How does an antibody hold a surface that is acidic in one place and oily in the next? This site on replication factor A protein 3, from Schizosaccharomyces pombe, sets loops rich in carboxylates beside strands bearing valine and leucine. The carboxylates need polar partners if they are to give up water, while the strands invite nonpolar packing.

The target sequence: MERPTPRVTKDMLPECSGKTVRIVGKANQVEGETAKVDSNGSFDMHLTVDNTLEPNHFYEFVVSVKPDSSVQLLTCVDFGTDIDMEVYQKLVLFSHKYNSLFFE

The starting antibody Fv: VH: QVQLVQSGAEVKKPGASVKVSCKASGYTFTRYNIHWVRQAPGQGLEWMGRINPRSGYAKYAPRLQDRVTMTRDTSTSTVYMELSSLRSEDTAVYYCARLDTLQETPAGAKAYWGQGTTVTVSS VL: DVVMTQSPLSLPVTLGQPASISCKSSQSLYLYDGIYLLNWFQQRPGQSPRRLIYKASTRDSGVPDRFSGSGSGTDFTLKISRVEAEDVGVYYCMQNLEFPYTFGQGTRLEIK

Backbone model:
């Protein structure tokens, strides 16, 4: 039985090396096979070949964080245009207070 | 209703180029990648590459990368595949396809294929 | 490149009987959370390919439930619970985990 893929904030990504995680944000700049994602801060994300991203849409991205700290998109779900990122960030941080052992 | 309609059959000589079109309708053109797959007579399927119609960025199979170019025209919802320096081995049916492998809607996912374009390369 | 190997290459089946096609990949097709990027296509004589299964076990919209996919890691199976006349054609597996995407060599299903 595989464990559920945890949700993280952008600031948690450096601690996720070698892991698969979920993060909500929107792609602001797509250049070749790389996008900049806004998720209470910005990070670079390498796109999978078979994904297209709609401008101004929020997505839940499932990403692999590589040992070199690069972030690779695996799949995504379109959450539309109306996501309160402040509320989302609080919910993620709250979940980690009760589930910190999943990251260790 | 989603449709992918391709241009008609082509006969070419070795060394020439061919450009096949694939016109999409029935959906938001820029939301889905278009793939190209070919099939030589009596043979299996070979993936050639895909194009992101929003950005125009394409990824090609390494065996074909130096001879294939994929482009699109968003005003006509059409993608193009151009193969240069044709050889007799390029004789095949060329398909465009929308493959929704990693993007689903509430209605699920479905792949759509063009009708195919026969390209014959002969002296 | 990921090599996809199908067996059998020719599959004669009596109408109404089950059929089973194997596909093996040269490396794991695992993506995450038990998802494997393995697809099954059907090509009837003279027609464009039609996807039957994606993510190893999810049927495409409109595909009859007599078609099912299973497997994990490197070993995958397409099953037809009761073969019908319209099932005649060639079946291909395809991986879409790594570029270039690659197909198996095909399994020709025929009614004997």
């Amino acid at each position: 039985m595989e464990r559920p893929t945890p949700r993280v904030t952008k600031d948690m990504l450096p601690e996720c090396s070698g892991k698969t995680v979920r993060i909500v944000g929107k792609a602001n700049q797509v250049e070749g096979e790389t996008a900049k994602v806004d998720s209470n801060g910005s990070f670079d994300m390498h796109l999978t070949v078979d994904n297209t991203l709609e401008p101004n849409h929020f997505y839940e991205f499932v990403v692999s964080v590589k040992p070199d700290s690069s972030v690779q998109l695996l799949t995504c779900v379109d959450f539309g245009t109306d996501i309160d990122m402040e509320v989302y960030q609080k919910l993620v941080l709250f979940s980690h207070k009760y589930n910190s052992l999943f990251f260790e | 209703q989603v449709q992918l309609v391709q241009s008609g059959a082509e006969v070419k000589k070795p060394g020439a180029s061919v450009k096949v079109s694939c016109k999409a309708s029935g959906y938001t053109f820029t939301r889905y990648n278009i793939h190209w797959v070919r099939q030589a007579p009596g043979q299996g399927l070979e993936w050639m590459g895909r194009i992101n119609p929003r950005s125009g960025y394409a990824k090609y199979a390494p065996r074909l990368q130096d001879r294939v170019t994929m482009t699109r025209d968003t005003s006509t919802s059409t993608v193009y595949m151009e193969l240069s320096s044709l050889r007799s081995e390029d004789t095949a049916v060329y398909y465009c396809a929308r493959l929704d492998t990693l993007q689903e809607t509430p209605a699920g996912a479905k792949a759509y294929w063009g009708q195919g374009t026969t390209v014959t390369v002969s002296s | 490149d990921v090599v996809m190997t199908q067996s059998p290459l020719s599959l004669p089946v009596t109408l109404g009987q089950p059929a089973s096609i194997s596909c093996k990949s040269s490396q794991s097709l695992y993506l995450y959370d038990g998802i494997y990027l393995l697809n099954w296509f059907q090509q009837r004589p003279g027609q464009s390919p039609r996807r039957l299964i994606y993510k190893a076990s999810t049927r495409d919209s409109g595909v009859p439930d007599r078609f099912s996919g299973s497997g994990s890691g490197t070993d995958f199976t397409l099953k037809i619970s009761r073969v019908e006349a319209e099932d005649v054609g060639v079946y291909y597996c395809m991986q879409n985990l790594e570029f270039p995407y690659t197909f198996g060599q095909g399994t020709r299903l025929e009614i004997k």

All structures here are computed, and every verdict on binding comes from a prediction of the interface rather than a measurement. Binder residues carry H: for the heavy chain or L: for the light chain, and target residues have no prefix. Numbering runs sequentially along each chain.

## Step 1: An amide and a ring

What follows from H:Asn33Gln + H:Lys59Tyr, when the asparagine only grazes the Val49 to Thr52 loop and the lysine rests against Val49? The variant ranks lower, and the start stays in place. No reliable pose emerges, so contacts cannot tell us which edit is responsible.

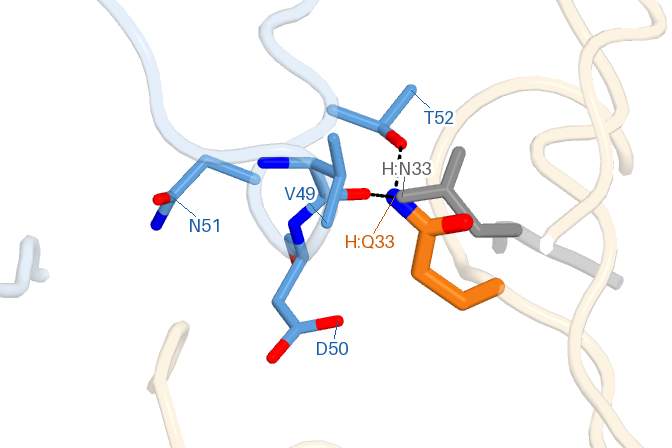
H:Asn33Gln beside Val49, Asp50, Asn51 and Thr52, with the old side chain gray, the new one orange and target residues blue. The close-ups each come from a single predicted structure, whose polar contacts are dashed; some don't hold up in repeat predictions, and the text doesn't count them.

## Step 2: Two positive charges

H:Asn33 skirts that same loop, and the backbone of L:Gly34 hydrogen-bonds to Glu2. Does an acidic site reward H:Asn33Arg + L:Gly34Lys?

The rank hardly moves, and neither edit is kept. The arginine forms salt bridges with Glu33 and Asp50, and the lysine with Glu2. But the pose shifts, parting H:Arg54 from Glu54 and Pro55, so losses may cancel gains.

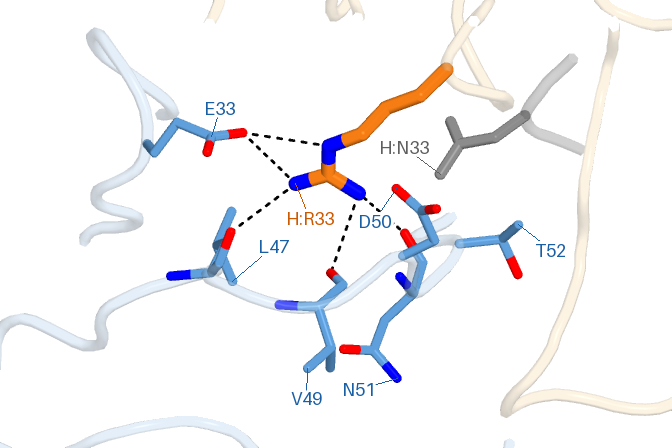
H:Asn33Arg with Glu33, Leu47, Val49, Asp50 and Asn51.

## Step 3: The middle of CDR-H3

Can H:Glu104Tyr + H:Thr105Gln matter when neither old residue has a lasting contact with the target? It can: the pair ranks higher and becomes the best design so far. The tyrosine lies against Val77 and makes a backbone-to-backbone hydrogen bond with Cys76, while the glutamine finds no steady partner. Elsewhere, H:Asn33 engages Asp50 and Asn51. Better seating along the strand may explain the gain, though neither edit is tested alone.

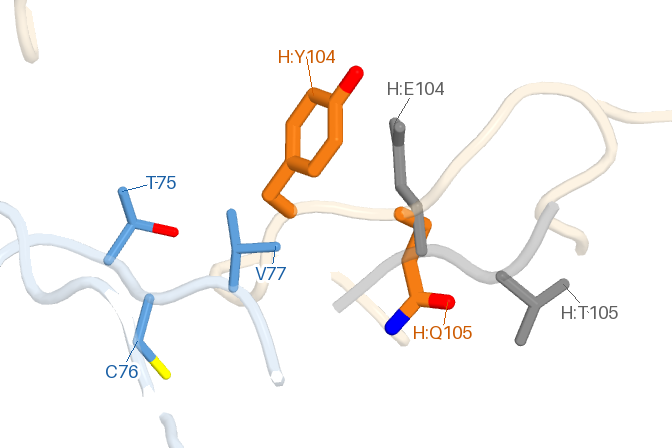
H:Glu104Tyr + H:Thr105Gln near Thr75, Cys76 and Val77, with the old binder overlaid on the new pose.

## Step 4: Polar heavy-chain positions

H:Arg31 pairs with Glu54 and Asp78, H:Asn33 hydrogen-bonds to Asp50, Asn51 and Thr52, and H:Lys59 pairs with Glu33. How does H:Arg31Glu + H:Asn33His + H:Lys59Arg fare?

It ranks far lower and is dropped. Without a dependable pose we can only infer a cause: a glutamate facing acidic residues should be repelled, although the other edits may contribute.

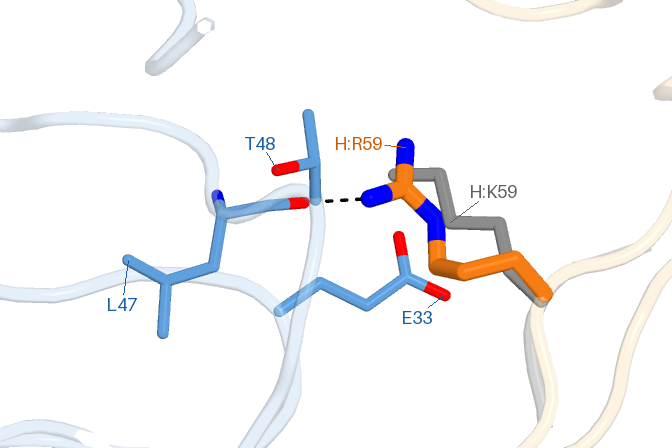
H:Lys59Arg near Glu33, Leu47 and Thr48, with the old binder overlaid on the new pose.

## Step 5: Two serines and an isoleucine

What about H:Asn33Ser + H:Gln103Ile + L:Tyr32Ser? The asparagine bonds to the Asp50 loop, the glutamine bonds to the Thr52 backbone, and the tyrosine covers Val62 and Thr75.

This set ranks far below the best design so far and is discarded. Its placement is uncertain. Disturbing hydrogen bonds and nonpolar packing together is a plausible cause, but the blame cannot be divided.

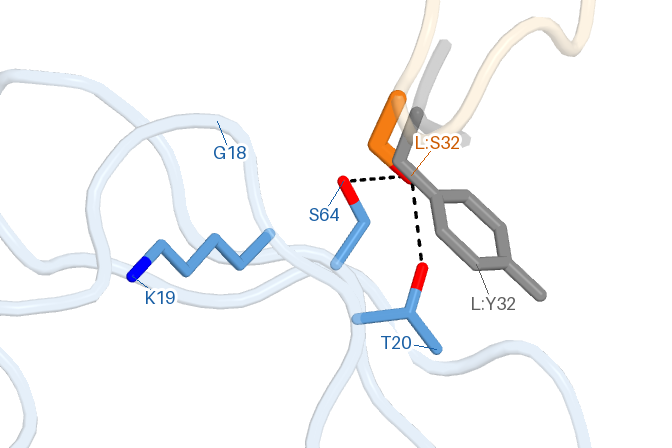
L:Tyr32Ser near Gly18, Lys19, Thr20 and Ser64, with the old binder overlaid on the new pose.

## Step 6: Smaller nonpolar side chains

H:Leu99 just brushes Asp50, and L:Tyr32 still covers Val62 and Thr75. What does trimming them with H:Leu99Ala + L:Tyr32Val do?

The design ranks higher, and both edits carry forward. Valine keeps the Val62 contact, alanine has no steady partner, and H:Thr101 settles against Thr52, although H:Arg31 loses Asp78. Less bulk may let the loops settle differently, but the contacts offer no clear explanation.

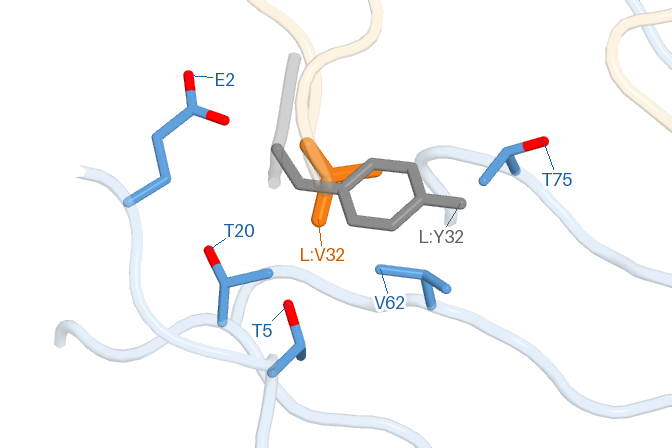
L:Tyr32Val with Glu2, Thr5, Thr20, Val62 and Thr75.

## Step 7: Two starting residues

Suppose we go partway back, with H:Tyr104Glu + L:Val32Tyr. The outgoing tyrosine meets Cys76 and Val77, and the valine meets Val62. Which way does the rank go?

It stays about level, so the best design so far stands. Glutamate preserves both the Cys76 backbone bond and the Val77 contact, and L:Tyr32 regains Thr75. Those strand contacts apparently need no ring at H:104.

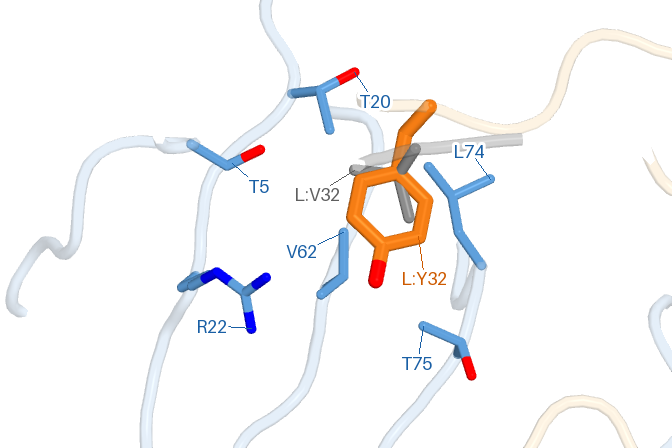
L:Val32Tyr with Thr20, Arg22, Val62, Leu74 and Thr75.

## Step 8: An indole in CDR-L1

Does extra size count in H:Thr30Gln + L:Val32Trp, where the threonine scarcely reaches Thr52 and the valine touches Val62? The variant ranks about the same and is set aside. Tryptophan spreads over Val62, Leu74 and Thr75, while glutamine remains peripheral. H:Arg31 loses its salt bridge to Glu54, which may offset the broader packing.

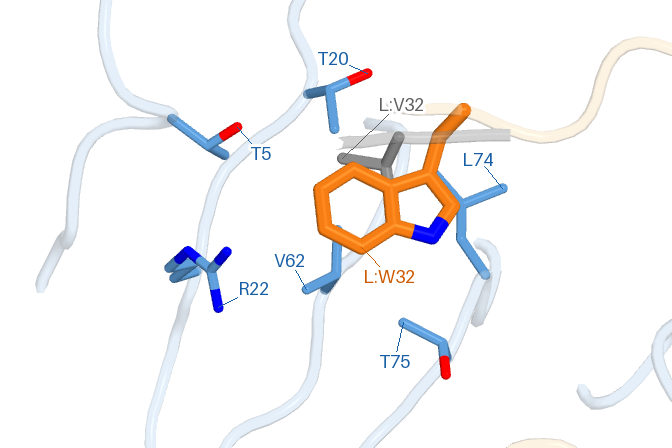
L:Val32Trp with Thr20, Arg22, Val62, Leu74 and Thr75.

## Step 9: Three tyrosines

H:Tyr57 lies on Gly32 and Glu33, H:Tyr104 meets Cys76 and Val77, and L:Tyr30 has no regular partner. What comes of H:Tyr57His + H:Tyr104Leu + L:Tyr30His?

The rank is essentially unchanged, and the tyrosines stay. H:His57 retains Gly32, leucine rests on Cys76 and Val77 without the backbone bond, and L:His30 remains free. The replacements seem to preserve enough packing.

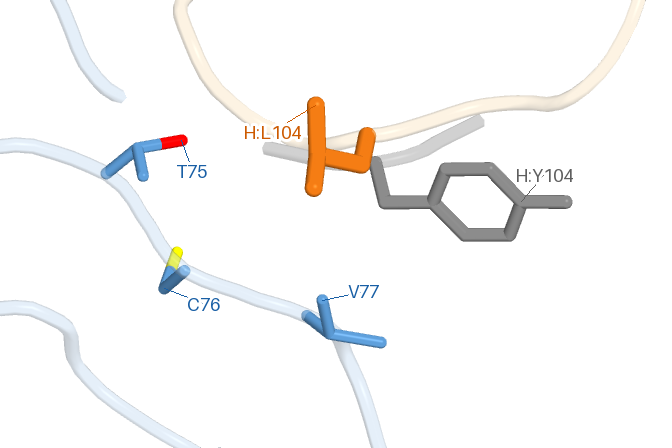
H:Tyr104Leu beside Thr75, Cys76 and Val77.

## Step 10: Exchanging charges and rings

H:Arg54 pairs with Glu54 and leans on Pro55, while H:Tyr104 holds Cys76 and Val77. Where does H:Arg54Trp + H:Tyr104Glu land?

It ranks lower and is not kept. Tryptophan contacts Val30, Leu53 and Pro55 but cannot form a salt bridge, and glutamate keeps only Val77. Since step 7 tolerates that glutamate, suspicion falls on losing the arginine, or on the pair making the binder more negative beside an acidic site.

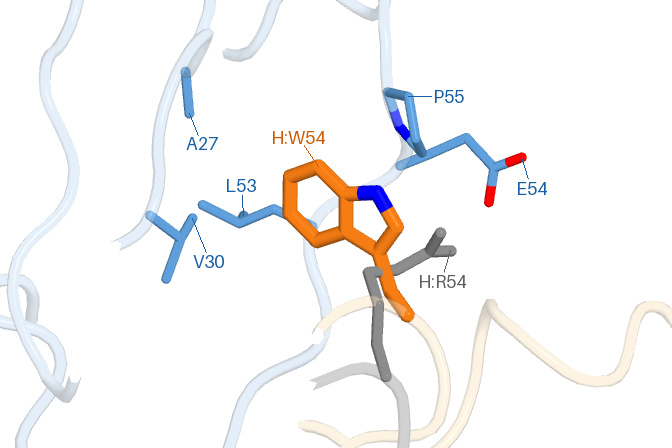
H:Arg54Trp among Ala27, Val30, Leu53, Glu54 and Pro55.

## Step 11: Two leucines

What happens with H:Leu102Val + L:Leu31Tyr? The heavy-chain leucine sits against Val49 and Thr75, with backbone hydrogen bonds to Asp50 and Thr75. The light-chain leucine meets Leu74.

The pair ranks far lower, and both leucines remain. No trustworthy pose is available. Valine's branching near the backbone could distort CDR-H3, or tyrosine could crowd Leu74, but this step cannot separate those possibilities.

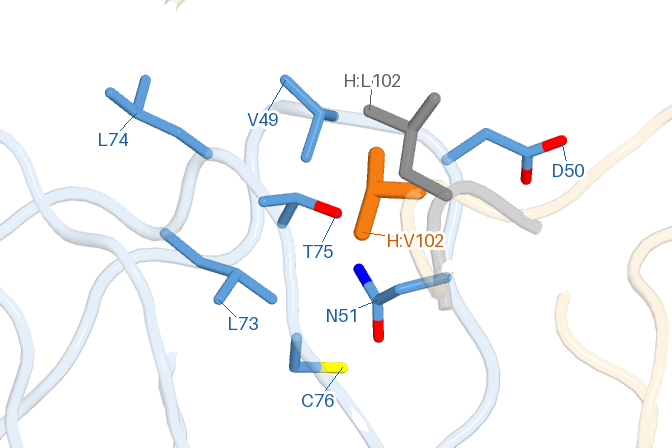
H:Leu102Val with Val49, Asp50, Asn51 and Leu73 to Cys76.

## Step 12: Charges in CDR-H3

Does a lysine change the picture from step 7? In H:Tyr104Glu + H:Ala107Lys + L:Val32Tyr, the old tyrosine touches Cys76 and Val77, the alanine nothing consistently, and the valine Val62.

The result is a near tie, and nothing is adopted. Lysine finds no partner, glutamate only skims the strand, and L:Tyr32 covers Val62 and Thr75. H:Arg31 regains Asp78, perhaps compensating for the looser contact at H:104.

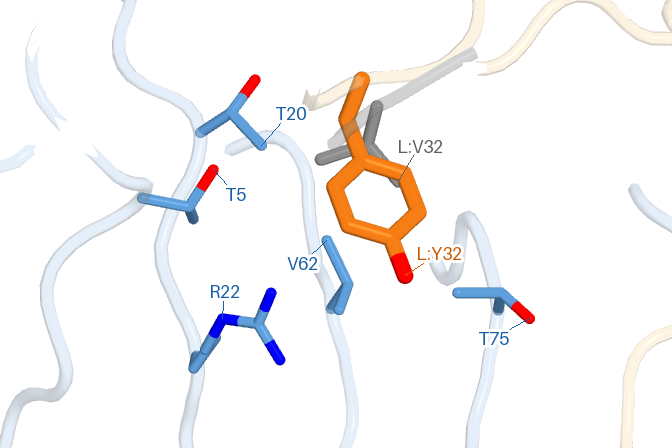
L:Val32Tyr with Thr5, Thr20, Arg22, Val62 and Thr75.

## Step 13: Around Thr52

H:Tyr32 grazes Thr52, H:Ala99 has no stable contact, and H:Thr101 lies along Asp50, Asn51 and Thr52. How does H:Tyr32His + H:Ala99Leu + H:Thr101Ser compare?

It ranks alongside the best design so far, which is retained. Histidine still grazes Thr52, and neither leucine nor serine engages the target. The threonine's packing looks dispensable, possibly because H:Gln103 picks up Asn51 and H:Asn33 bonds to Thr52.

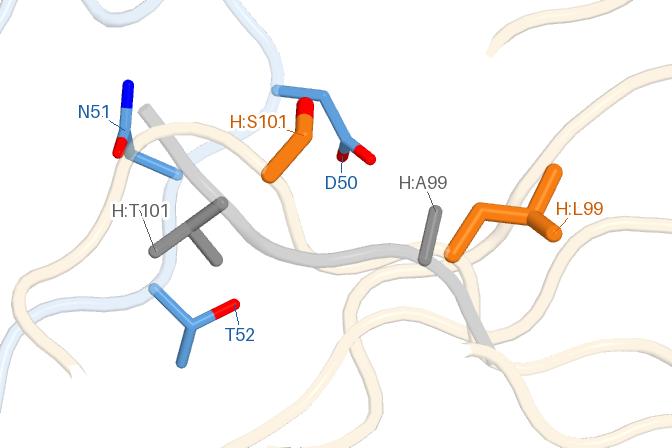
H:Thr101Ser + H:Ala99Leu beside Asp50, Asn51 and Thr52.

## Step 14: CDR-H3 and CDR-L3

Neither H:Pro106 nor H:Lys110 steadily touches the target, and L:Tyr101 only just reaches Asp50. What should we expect of H:Pro106Gly + H:Lys110Leu + L:Tyr101Trp?

This variant ranks higher and takes over as the best design so far. Tryptophan presses against Asp50, joined by L:Phe99, and H:Tyr57 gains a hydrogen bond to Glu33, while some CDR-H3 contacts with Asn51 and Thr52 disappear. The larger ring may enclose Asp50 better, and glycine may let CDR-H3 relax, but the credit belongs to the set.

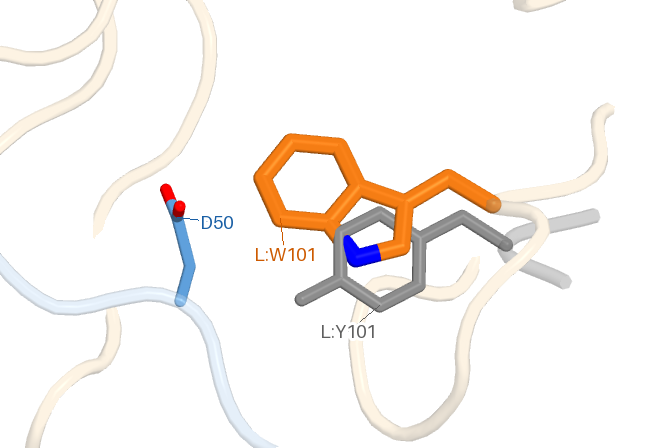
L:Tyr101Trp next to Asp50.

## Step 15: An arginine and a glutamine

H:Arg54 still meets Glu54 and Pro55, and the H:Gln105 backbone now bonds to Thr75. Is H:Arg54Asn + H:Gln105Leu a good trade?

It ranks lower and is left behind. Leucine keeps the backbone bond and adds contacts with Asp50, Asn51 and Cys76. Asparagine, however, holds nothing, and H:Tyr57 and H:Lys59 both release Glu33. Together with step 10, this suggests that the long, basic arginine suits CDR-H2.

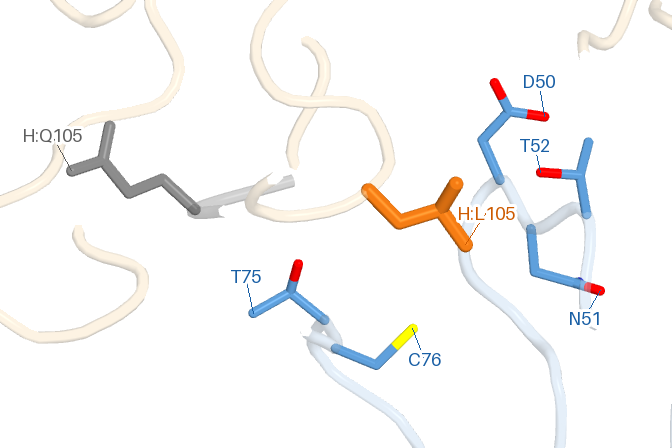
H:Gln105Leu near Asp50, Asn51, Thr52, Thr75 and Cys76, with the old binder overlaid on the new pose.

## Step 16: Small polar residues

What does H:Thr101Ser + H:Gln105Thr + L:Asn96Asp change, when of the old residues only the glutamine has a steady contact, its backbone bond to Thr75? In rank, next to nothing, and the edits are not retained. H:Thr105 merely brushes Thr75, and the other two stay unengaged. New contacts from H:Tyr104 to Cys76 and from H:Arg54 to the Leu53 backbone may balance losses at Thr75, Glu33 and Glu54.

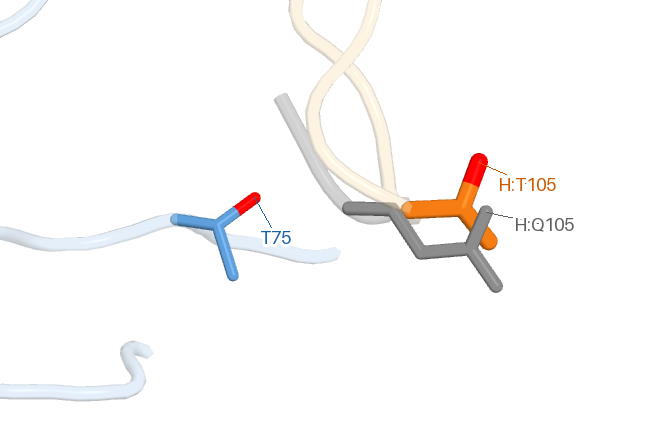
H:Gln105Thr beside Thr75.

## Step 17: Moving an aspartate

H:Ser55 and L:Asp60 lack lasting contacts, and H:Leu102 by now only skims Thr52. How does H:Ser55Asp + H:Leu102Thr + L:Asp60Ala turn out?

The design ranks higher, and all three edits are kept. The new aspartate lightly touches Val30 and Gly32, while threonine and alanine have no steady partners. L:Phe99 gains Thr48, and H:Arg54 loses its salt bridge to Glu54. These contacts do not explain the improvement.

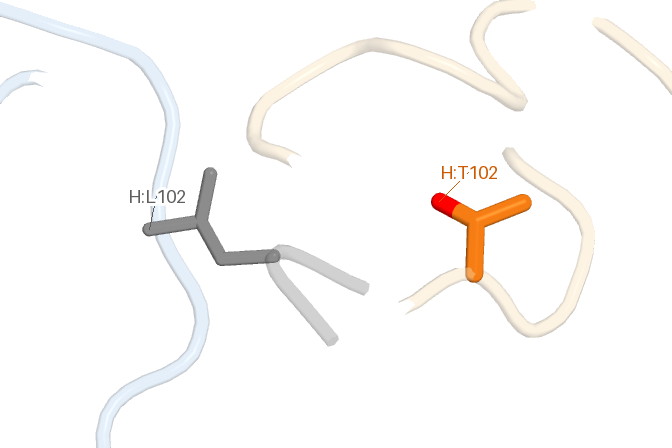
H:Leu102Thr, with the old binder overlaid on the new pose and no target residue near enough to draw.

## What does this target want?

The design from step 17 is the overall best and ranks far higher than the start. It carries H:Ser55Asp + H:Leu99Ala + H:Leu102Thr + H:Glu104Tyr + H:Thr105Gln + H:Pro106Gly + H:Lys110Leu + L:Tyr32Val + L:Asp60Ala + L:Tyr101Trp.

Its sequence: VH: QVQLVQSGAEVKKPGASVKVSCKASGYTFTRYNIHWVRQAPGQGLEWMGRINPRDGYAKYAPRLQDRVTMTRDTSTSTVYMELSSLRSEDTAVYYCARADTTQYQGAGALAYWGQGTTVTVSS VL: DVVMTQSPLSLPVTLGQPASISCKSSQSLYLVDGIYLLNWFQQRPGQSPRRLIYKASTRASGVPDRFSGSGSGTDFTLKISRVEAEDVGVYYCMQNLEFPWTFGQGTRLEIK

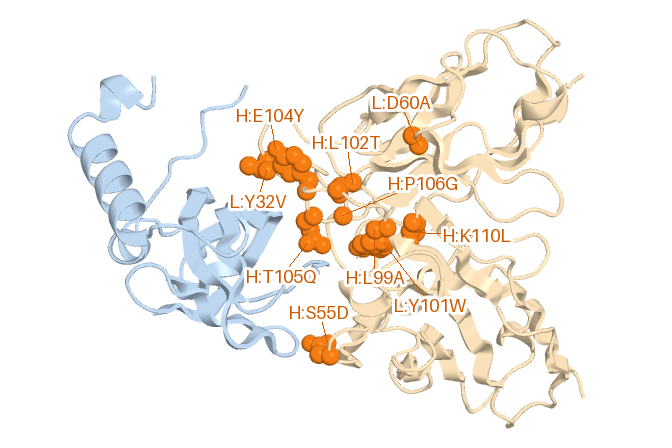
The whole final complex, with the target pale blue, the binder pale orange and side chains that differ from the start as orange spheres.

The final interface is modelled with moderate confidence. The predictions favor surrounding Asp50 with polar partners and aromatic walls: hydrogen bonds from H:Asn33 and H:His35, a salt bridge from H:Arg50, and packing from L:Phe99 and L:Trp101. Other charges have partners too, with H:Tyr57 and H:Lys59 at Glu33, L:Tyr30 at Glu2, and L:Asp33 at Arg22. Arginine appears preferred at H:54, where it ends up against Val30 and Pro55 and bonded to the Leu53 backbone, so its reach may matter as well as its charge.

Along the strands, the predictions favor modest nonpolar packing, with L:Leu31 on Leu74 and Thr75, and L:Val32 on Val62. CDR-H3 adds H:Gln103 on Val77, H:Tyr104 on Thr75, and H:Gln105 spanning Thr75 and the Asp50 loop. Larger rings at L:32 bring no evident advantage, and H:104 accepts several kinds of side chain.

The cautions all come from combined edits. The predictions disfavor sets that put an acid at H:31, remove H:Arg54, exchange H:Asn33 for glutamine, histidine or serine while also altering H:Lys59 or L:Tyr32, or pair H:Leu102Val with L:Leu31Tyr. They favor keeping the acidic loops supplied with polar partners and the strands covered, and give little reward for new contacts that displace existing ones.